Antibody mutations against Ribonuclease P protein component

The target is Ribonuclease P protein component from Actinomycetes bacterium: MLPRHNRIVEPGDFRQVVRRGDKRVTAHLIVYRCPSELVRVGVIVTAKCGNAVVRNTLRRRTRAITRTLIDGGSLTGDVIFRFRCEGSVPSFIELKSEIDDAVSAWSRP

The starting antibody Fv, numbered sequentially along its heavy chain (HC) and light chain (LC), is: VH: EVQLQESGAELVRPGTSVKMSCKAAGYSIKDHFMGWVKQRPGHGLEWIGDILHGFGIVNYNEKFKGKATLTADTSSSTAYMQLSSLTSEDSALYYCARTSQRIKHAYPYWGQGTLVTVSA VL: DIVMTQSPASLSASVGETVTITCRASENINNYLTWYQQKQGKSPQLLVYNANKLAEGVPSRFSGSGSGTQFSLKINSLQPEDFGSYYCQHDKTSELTFGTGTKLEIK

Predicted structure:
Amino acid sequence: MLPRHNRIVEPGDFRQVVRRGDKRVTAHLIVYRCPSELVRVGVIVTAKCGNAVVRNTLRRRTRAITRTLIDGGSLTGDVIFRFRCEGSVPSFIELKSEIDDAVSAWSRP
Amino acid sequence: EVQLQESGAELVRPGTSVKMSCKAAGYSIKDHFMGWVKQRPGHGLEWIGDILHGFGIVNYNEKFKGKATLTADTSSSTAYMQLSSLTSEDSALYYCARTSQRIKHAYPYWGQGTLVTVSA
Amino acid sequence: DIVMTQSPASLSASVGETVTITCRASENINNYLTWYQQKQGKSPQLLVYNANKLAEGVPSRFSGSGSGTQFSLKINSLQPEDFGSYYCQHDKTSELTFGTGTKLEIK
């Protein structure tokens, strides 16, 4: 769904985005971004979000939504989506809206 | 105010392992980097690695890969470092140190240090 | 990995003097440079981050400067509590290497 070259893989790369990136908090996410000529996405889903099936569903949905944003040119840099799951798990519609809002905040001139 | 309490001094034999702890009493460690630093007399400070448990991220100084293992238990707000295959070169003072919400790339909080002495 | 070299290795100075300690990185680290102070028998304390930002509670007589590969920590009008060791550290990569250290002693 999301190509491997568009995924953050190395622990060191995750660390640098968390350490040095801009942070935005939404209802269900914490979103970090570092400017980069690369376009890579990381997804972090905690045990609070549910069992392995639920966690994998959240990962797949996040990757699908971000793939569309990458293809459309609106998502750039290294971006991490971390699920908060404090009381609820987002629906697909909630997830898409929150990702779109977070990404649009960094695209403004 | 964050306080990091490290475990007590260790006197251990060569070839064994030791596991030390760093507790952040009353504060979460899940979303902060907890770093570990070695200090031998005359050698200054050496960064060993850090752990961001809530993100599943552990990073090591290449020199300490295979020597040090970093873990954490968020329910007790305690980070751990295990040193394996101990030699006299491992005799040192070991600090834990933590980032803050505001400062994520440096250590505003430090433990008091755990003295490890490796002696035959 | 990035090598951090401090100079001088040791320095003697009197209360009231102004001193400058330097830190050199083997490659560009932008402004990703931190200074720590360690007094005898104590844990290190954060002094400066992002090359020139003072940590909370640090007196204004401390100032950091530099970018790229050359960095300085300046201490105006030394006080008795300023004597000890100073370490730089970078966070440009995932290996957060410390500098070699500078010991500041009372003359």

Every structure and every effect on binding here comes from a computer prediction, not a measurement.

Problem 1. Is HC D50Q/I57Y predicted to bind worse than the starting design?

Solution. Yes, far worse, so the start remains the best design so far. In CDR-H2, HC D50 forms salt bridges with target R15 and R19, while HC I57 rests against target P11 and F14. The variant cannot be placed reliably, but neutral glutamine plausibly suits those arginines less than aspartate does.

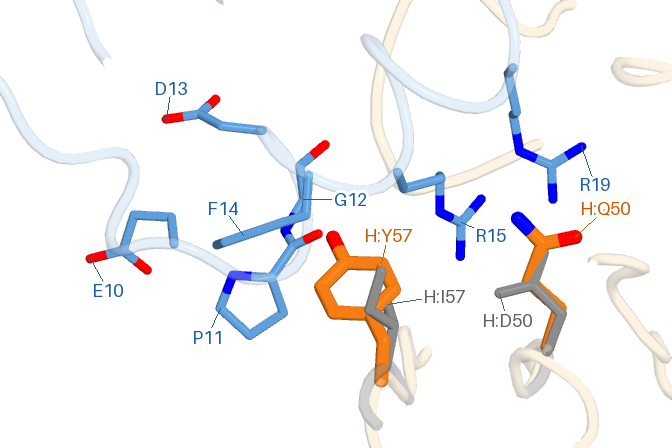
HC D50Q/I57Y is overlaid on the earlier pose near target P11, F14, R15 and R19, with old side chains gray, new ones orange and target residues blue. Dashes in these pictures mark polar contacts in a single prediction; some don't hold up in repeat predictions, and the text doesn't count them.

Problem 2. Is HC D50E with LC Y32L/L96Q bad news for binding?

Solution. Yes, predicted binding suffers badly, and the mutations are dropped. Originally, LC Y32 lies against target R20, and LC L96 grazes target R15 and R19. The new contacts are uncertain. Glutamate keeps the charge at HC 50, so its extra length or either LC mutation could be responsible.

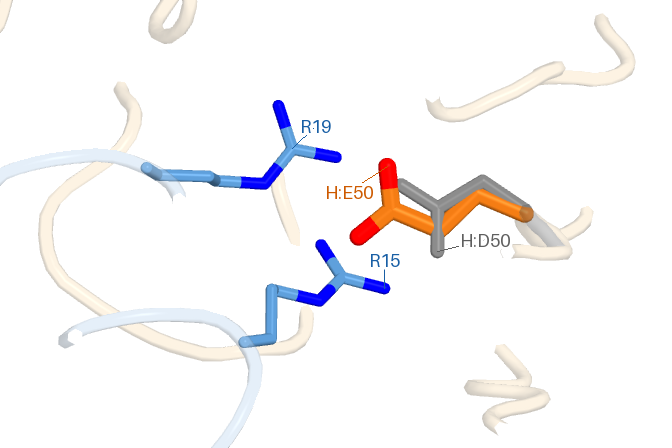
HC D50E is overlaid on the earlier pose beside target R15 and R19.

Problem 3. Would HC D50Y/G54Y/A106D strengthen the grip on the target?

Solution. No, the predicted grip is much weaker, and the start stays. HC G54 sits at the edge of target I44, T46 and R82, and HC A106 skims target R19. No dependable pose emerges; losing the HC D50 salt bridges and adding bulky rings are both possible causes.

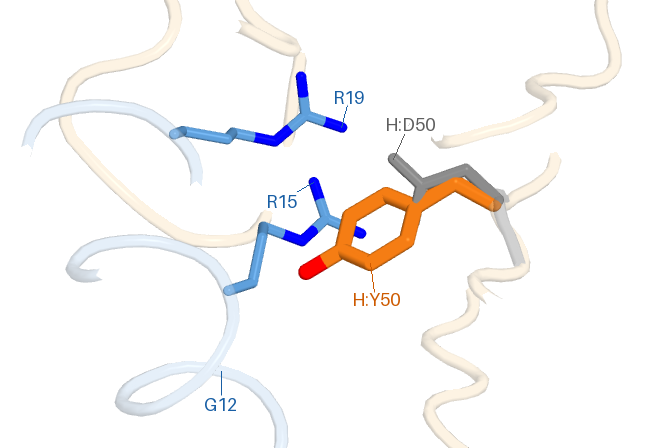
HC D50Y is overlaid on the earlier pose beside target G12, R15 and R19.

Problem 4. Is HC K104W with LC N50D/S94Y worse at binding than the best design so far?

Solution. Yes, it is predicted to be worse and is set aside. HC K104 in CDR-H3 lies against target R19 and makes a backbone hydrogen bond with it. LC N50 hydrogen-bonds to target R20, and LC S94 has a backbone hydrogen bond with target R15. Large aromatics may disturb these bonds, though the variant's placement is unclear.

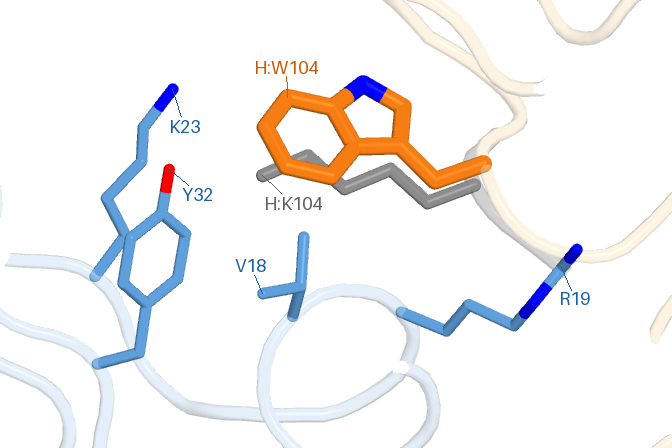
HC K104W appears with target V18, R19, K23 and Y32.

Problem 5. Is HC T99E/Q101Y with LC A55L bad news for binding?

Solution. Yes, predicted binding falls sharply, so nothing is kept. HC T99 only brushes target R19, while HC Q101 and LC A55 make no lasting contact. With no trustworthy pose for the variant, the contacts do not explain the loss.

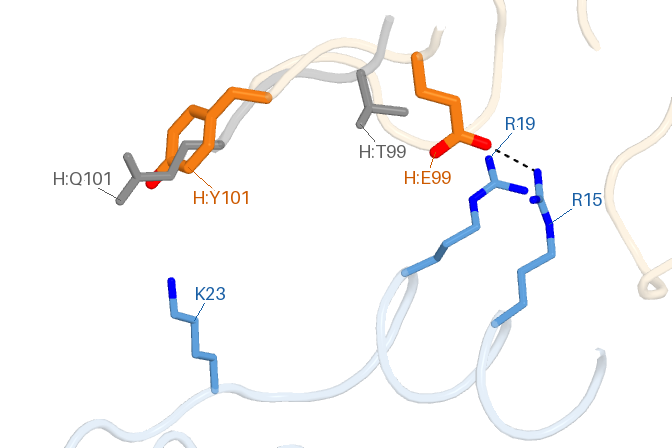
HC T99E/Q101Y appears with target R15, R19 and K23.

Problem 6. Would HC D50E/L52R/T99G tighten the grip?

Solution. No, the modelled grip weakens greatly, and the start stands. HC L52 and T99 lightly touch target V18 and R19, respectively. The new arrangement is unresolved, but lengthening the salt-bridging HC D50 or bringing arginine toward an already positive surface could hurt.

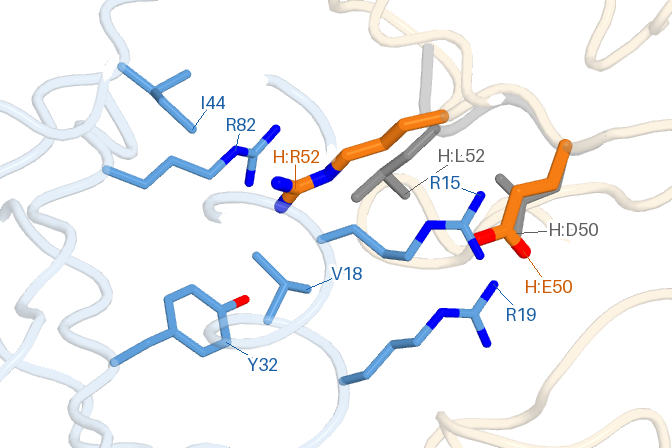
HC D50E/L52R is overlaid on the earlier pose near target R15, V18, R19 and R82.

Problem 7. Is HC F33Y/I57L/N59H a poorer binder than the best design so far?

Solution. Yes, it is predicted to be far poorer and is discarded. HC F33 in CDR-H1 presses on target R15, V18 and R19, while HC I57 and N59 together cover target P11, F14 and R15. Tyrosine's added hydroxyl might fit badly against this helix, but no reliable pose singles out a cause.

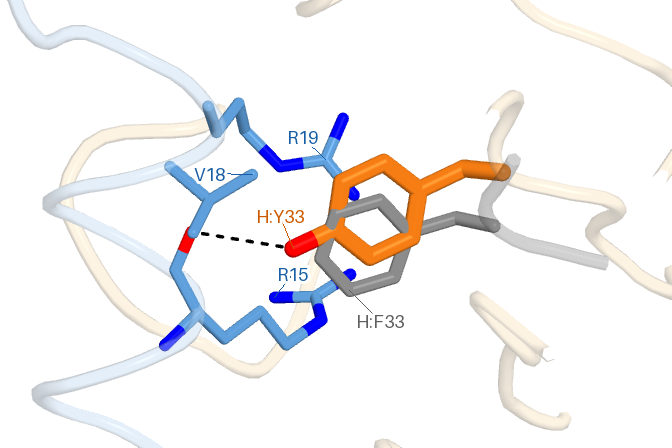
HC F33Y appears with target R15, V18 and R19.

Problem 8. Is HC F33Y/H105A with LC K92F bad news for binding?

Solution. Yes, predicted binding suffers, and the start is retained. HC H105 leans on target R20, and LC K92 grazes target Q16. Trimming histidine to alanine may cost packing, and the HC F33 ring is altered again, though the resulting contacts are unknown.

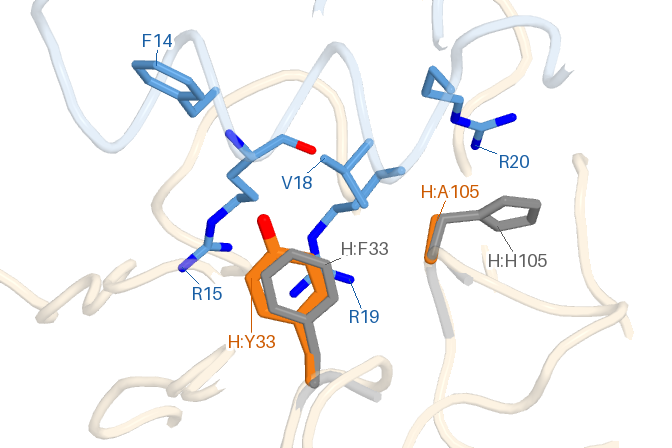
HC F33Y/H105A is overlaid on the earlier pose near target R15, V18, R19 and R20.

Problem 9. Would HC F55M with LC S94W strengthen the grip?

Solution. No, the predicted grip weakens, so neither mutation stays. HC F55 nestles against target V18, Y32, I44 and R82, a largely hydrophobic patch. The variant has no clear pose. Flexible methionine may fit less well, or tryptophan may disrupt the backbone hydrogen bond between LC S94 and target R15.

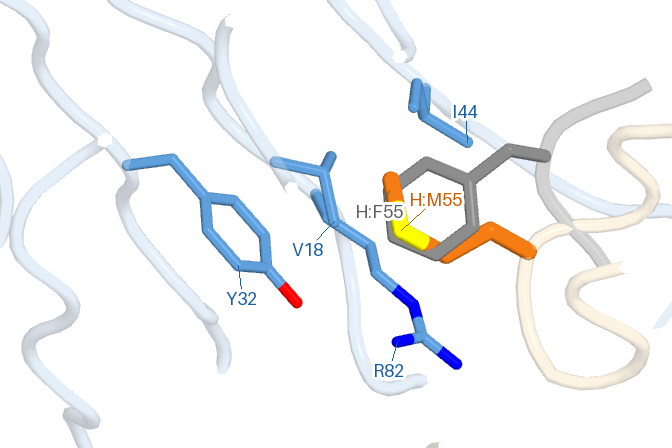
HC F55M appears with target V18, Y32, I44 and R82.

Problem 10. Is LC N50G/D91L/S94L worse at binding than the best design so far?

Solution. Yes, it is computed to be far worse and is dropped. LC D91 in CDR-L3 forms a salt bridge with target R20 and a backbone hydrogen bond with target Q16. Although the new pose is uncertain, removing both LC D91 and N50 probably deprives target R20 of its polar partners.

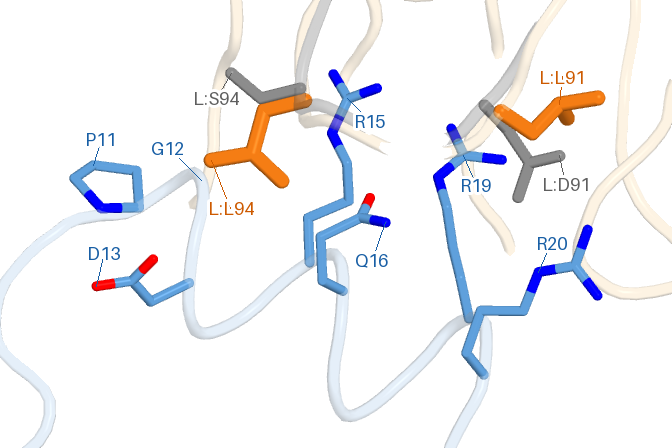
LC D91L/S94L is overlaid on the earlier pose near target R15, Q16, R19 and R20.

Problem 11. Is HC K104R/Y107Q bad news for binding?

Solution. No, good news: predicted binding rises, and this becomes the best design so far. HC K104 sits near the like charge of target K23. Arginine keeps the contacts with target R19, sheds that close approach and hydrogen-bonds to the backbone of target V18 and G21. HC 107 skims target R19 before and after, while HC F33 loses its packing on target V18. Arginine's branched, donor-rich tip is a plausible cause, though this step does not isolate it.

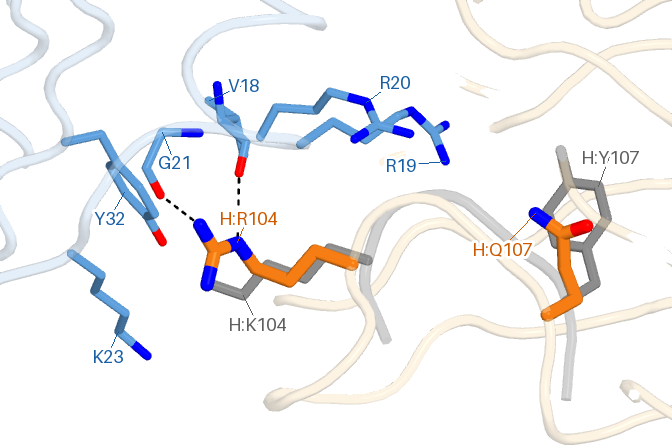
HC K104R/Y107Q appears with target V18, R19, G21 and K23.

Problem 12. Would HC L52I/H53T/F55N/Q101E strengthen the grip?

Solution. No, the predicted grip is far weaker, so the step 11 design stays. HC F55 now covers target F14, V18, Y32, I44 and R82, whereas asparagine merely brushes I44. HC 101 loses a hydrogen bond to target K23, HC G54 loses one to target R82, and HC H105 slips off target R19. HC D31 gains bonds to target K23 and Y32, apparently without compensating. A polar residue at HC 55 may suit the hydrophobic patch poorly.

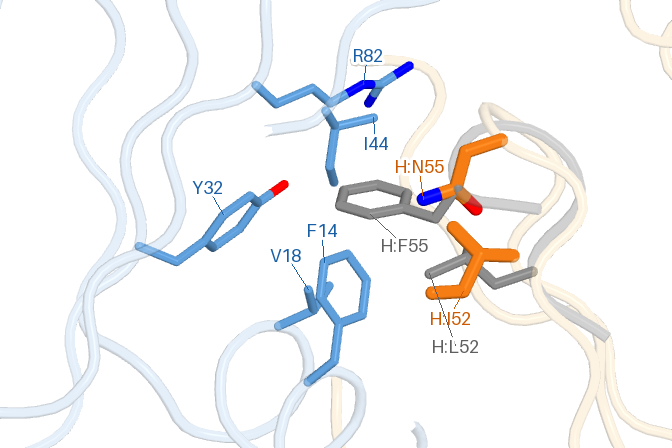
HC L52I/F55N appears with target F14, V18, Y32, I44 and R82.

Problem 13. Is HC H53T/I57L worse at binding than the best design so far?

Solution. Yes, it is predicted to be far worse and is not kept. HC 53 has no stable contact in either form, and HC 57 rests on target F14 in both. HC H105 stops packing on target R19, which gains a salt bridge with LC D91. These shifts do not explain so large a loss.

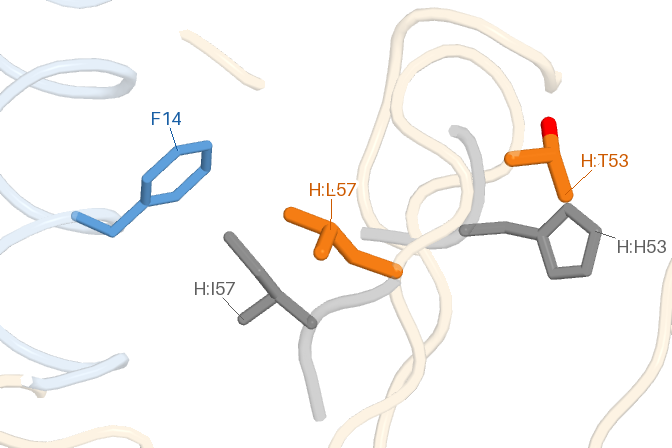
HC H53T/I57L appears with target F14.

Problem 14. Is HC F55V/N59G/Q101E/P108A bad news for binding?

Solution. No, predicted binding rises, and all four mutations carry forward. HC V55 covers less than phenylalanine but holds target I44 and R82. HC E101 turns a hydrogen bond with target K23 into a salt bridge, HC G59 largely releases target R15, and HC 108 stays out of contact. HC F33 and L52 gain packing on target V18, HC G54 loses its bond to target R82, and a backbone bond to target Q16 passes from LC K92 to T93. Smaller side chains may let the loops resettle, but no single mutation can be credited.

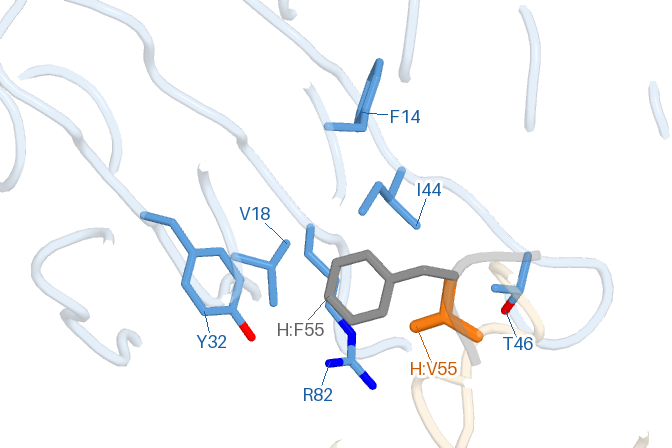
HC F55V appears with target F14, V18, Y32, I44 and R82.

Problem 15. Would HC F33N/I57V with LC D91I tighten the grip?

Solution. No, the modelled grip weakens sharply, leaving the step 14 design in place. There, HC F33 lies against target V18 and R19, and HC I57 against target R15 and I44. The variant's placement is doubtful, but both replacements offer less nonpolar surface, and isoleucine cannot reproduce the LC D91 salt bridge to target R20.

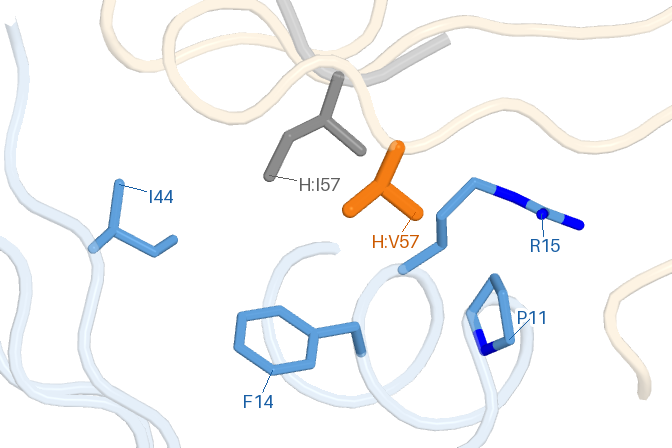
HC I57V appears with target P11, F14, R15 and I44.

Problem 16. Is HC L52I/I57L with LC E95Q a poorer binder than the best design so far?

Solution. No, it is predicted to be better and is adopted. HC L57 keeps target R15 and trades target I44 for F14 and V18, while HC I52 eases away from V18. LC 95 makes no lasting contact either way, and HC E101 loses its salt bridge to target K23. Leucine may fit the helix well here, but it also appears in the losses of steps 7 and 13, so any benefit seems to depend on context.

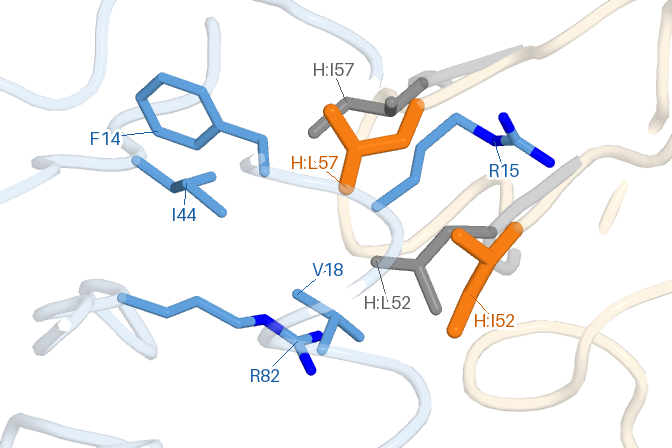
HC L52I/I57L appears with target F14, R15, V18 and I44.

Problem 17. Is HC K30I/G54W/L57N/R104D bad news for binding?

Solution. Yes, predicted binding suffers, and the mutations are dropped. HC I30 removes a positive charge near target K48 and R82. HC W54 exchanges glycine's backbone bond to target R82 for packing on target V18, Y32, I44 and R82, while HC V55 loses its hold. HC N57 leaves target F14 and V18 for P11 and a backbone bond with R15. HC D104 still touches target R19 but lacks arginine's bonds to the target V18 and G21 backbone. The losses presumably outweigh the gains.

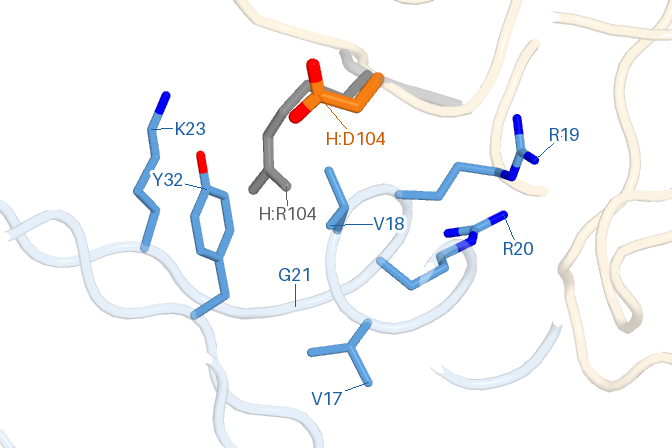
HC R104D appears with target V18, R19, G21 and K23.

The overall best is the step 16 design, carrying HC L52I/F55V/I57L/N59G/Q101E/K104R/Y107Q/P108A and LC E95Q. It has a confidently modelled interface and is predicted to bind far better than the start.

Its sequence is: VH: EVQLQESGAELVRPGTSVKMSCKAAGYSIKDHFMGWVKQRPGHGLEWIGDIIHGVGLVGYNEKFKGKATLTADTSSSTAYMQLSSLTSEDSALYYCARTSERIRHAQAYWGQGTLVTVSA VL: DIVMTQSPASLSASVGETVTITCRASENINNYLTWYQQKQGKSPQLLVYNANKLAEGVPSRFSGSGSGTQFSLKINSLQPEDFGSYYCQHDKTSQLTFGTGTKLEIK

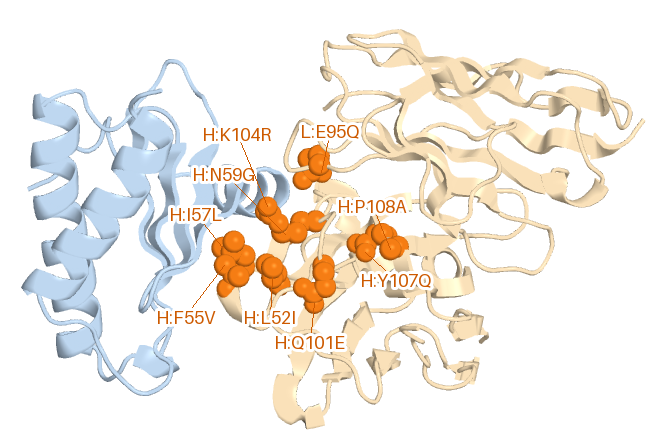
The whole complex shows the target in pale blue, the binder in pale orange and side chains that differ from the start as orange spheres.

The predictions favor a binder that meets the target's arginines with acids: HC D50 for target R15 and R19, LC D91 for target R20, and HC D31 for target R82. Rings at HC F33, HC H105 and LC Y32 pack along target V18 to R20, while small polar residues at LC N50, T93 and S94 supply hydrogen bonds. The favored design also has arginine at HC 104 to reach the target backbone, valine at HC 55 against target I44 and R82, and leucine at HC 57 against target F14, R15 and V18.

The predictions disfavor variants that replace HC D50, even with glutamate, change HC F33, make LC 91 hydrophobic, enlarge LC S94, put asparagine at HC 55 or 57, or carry HC H53T. Every step combines mutations, so these preferences are inferred from groups of changes.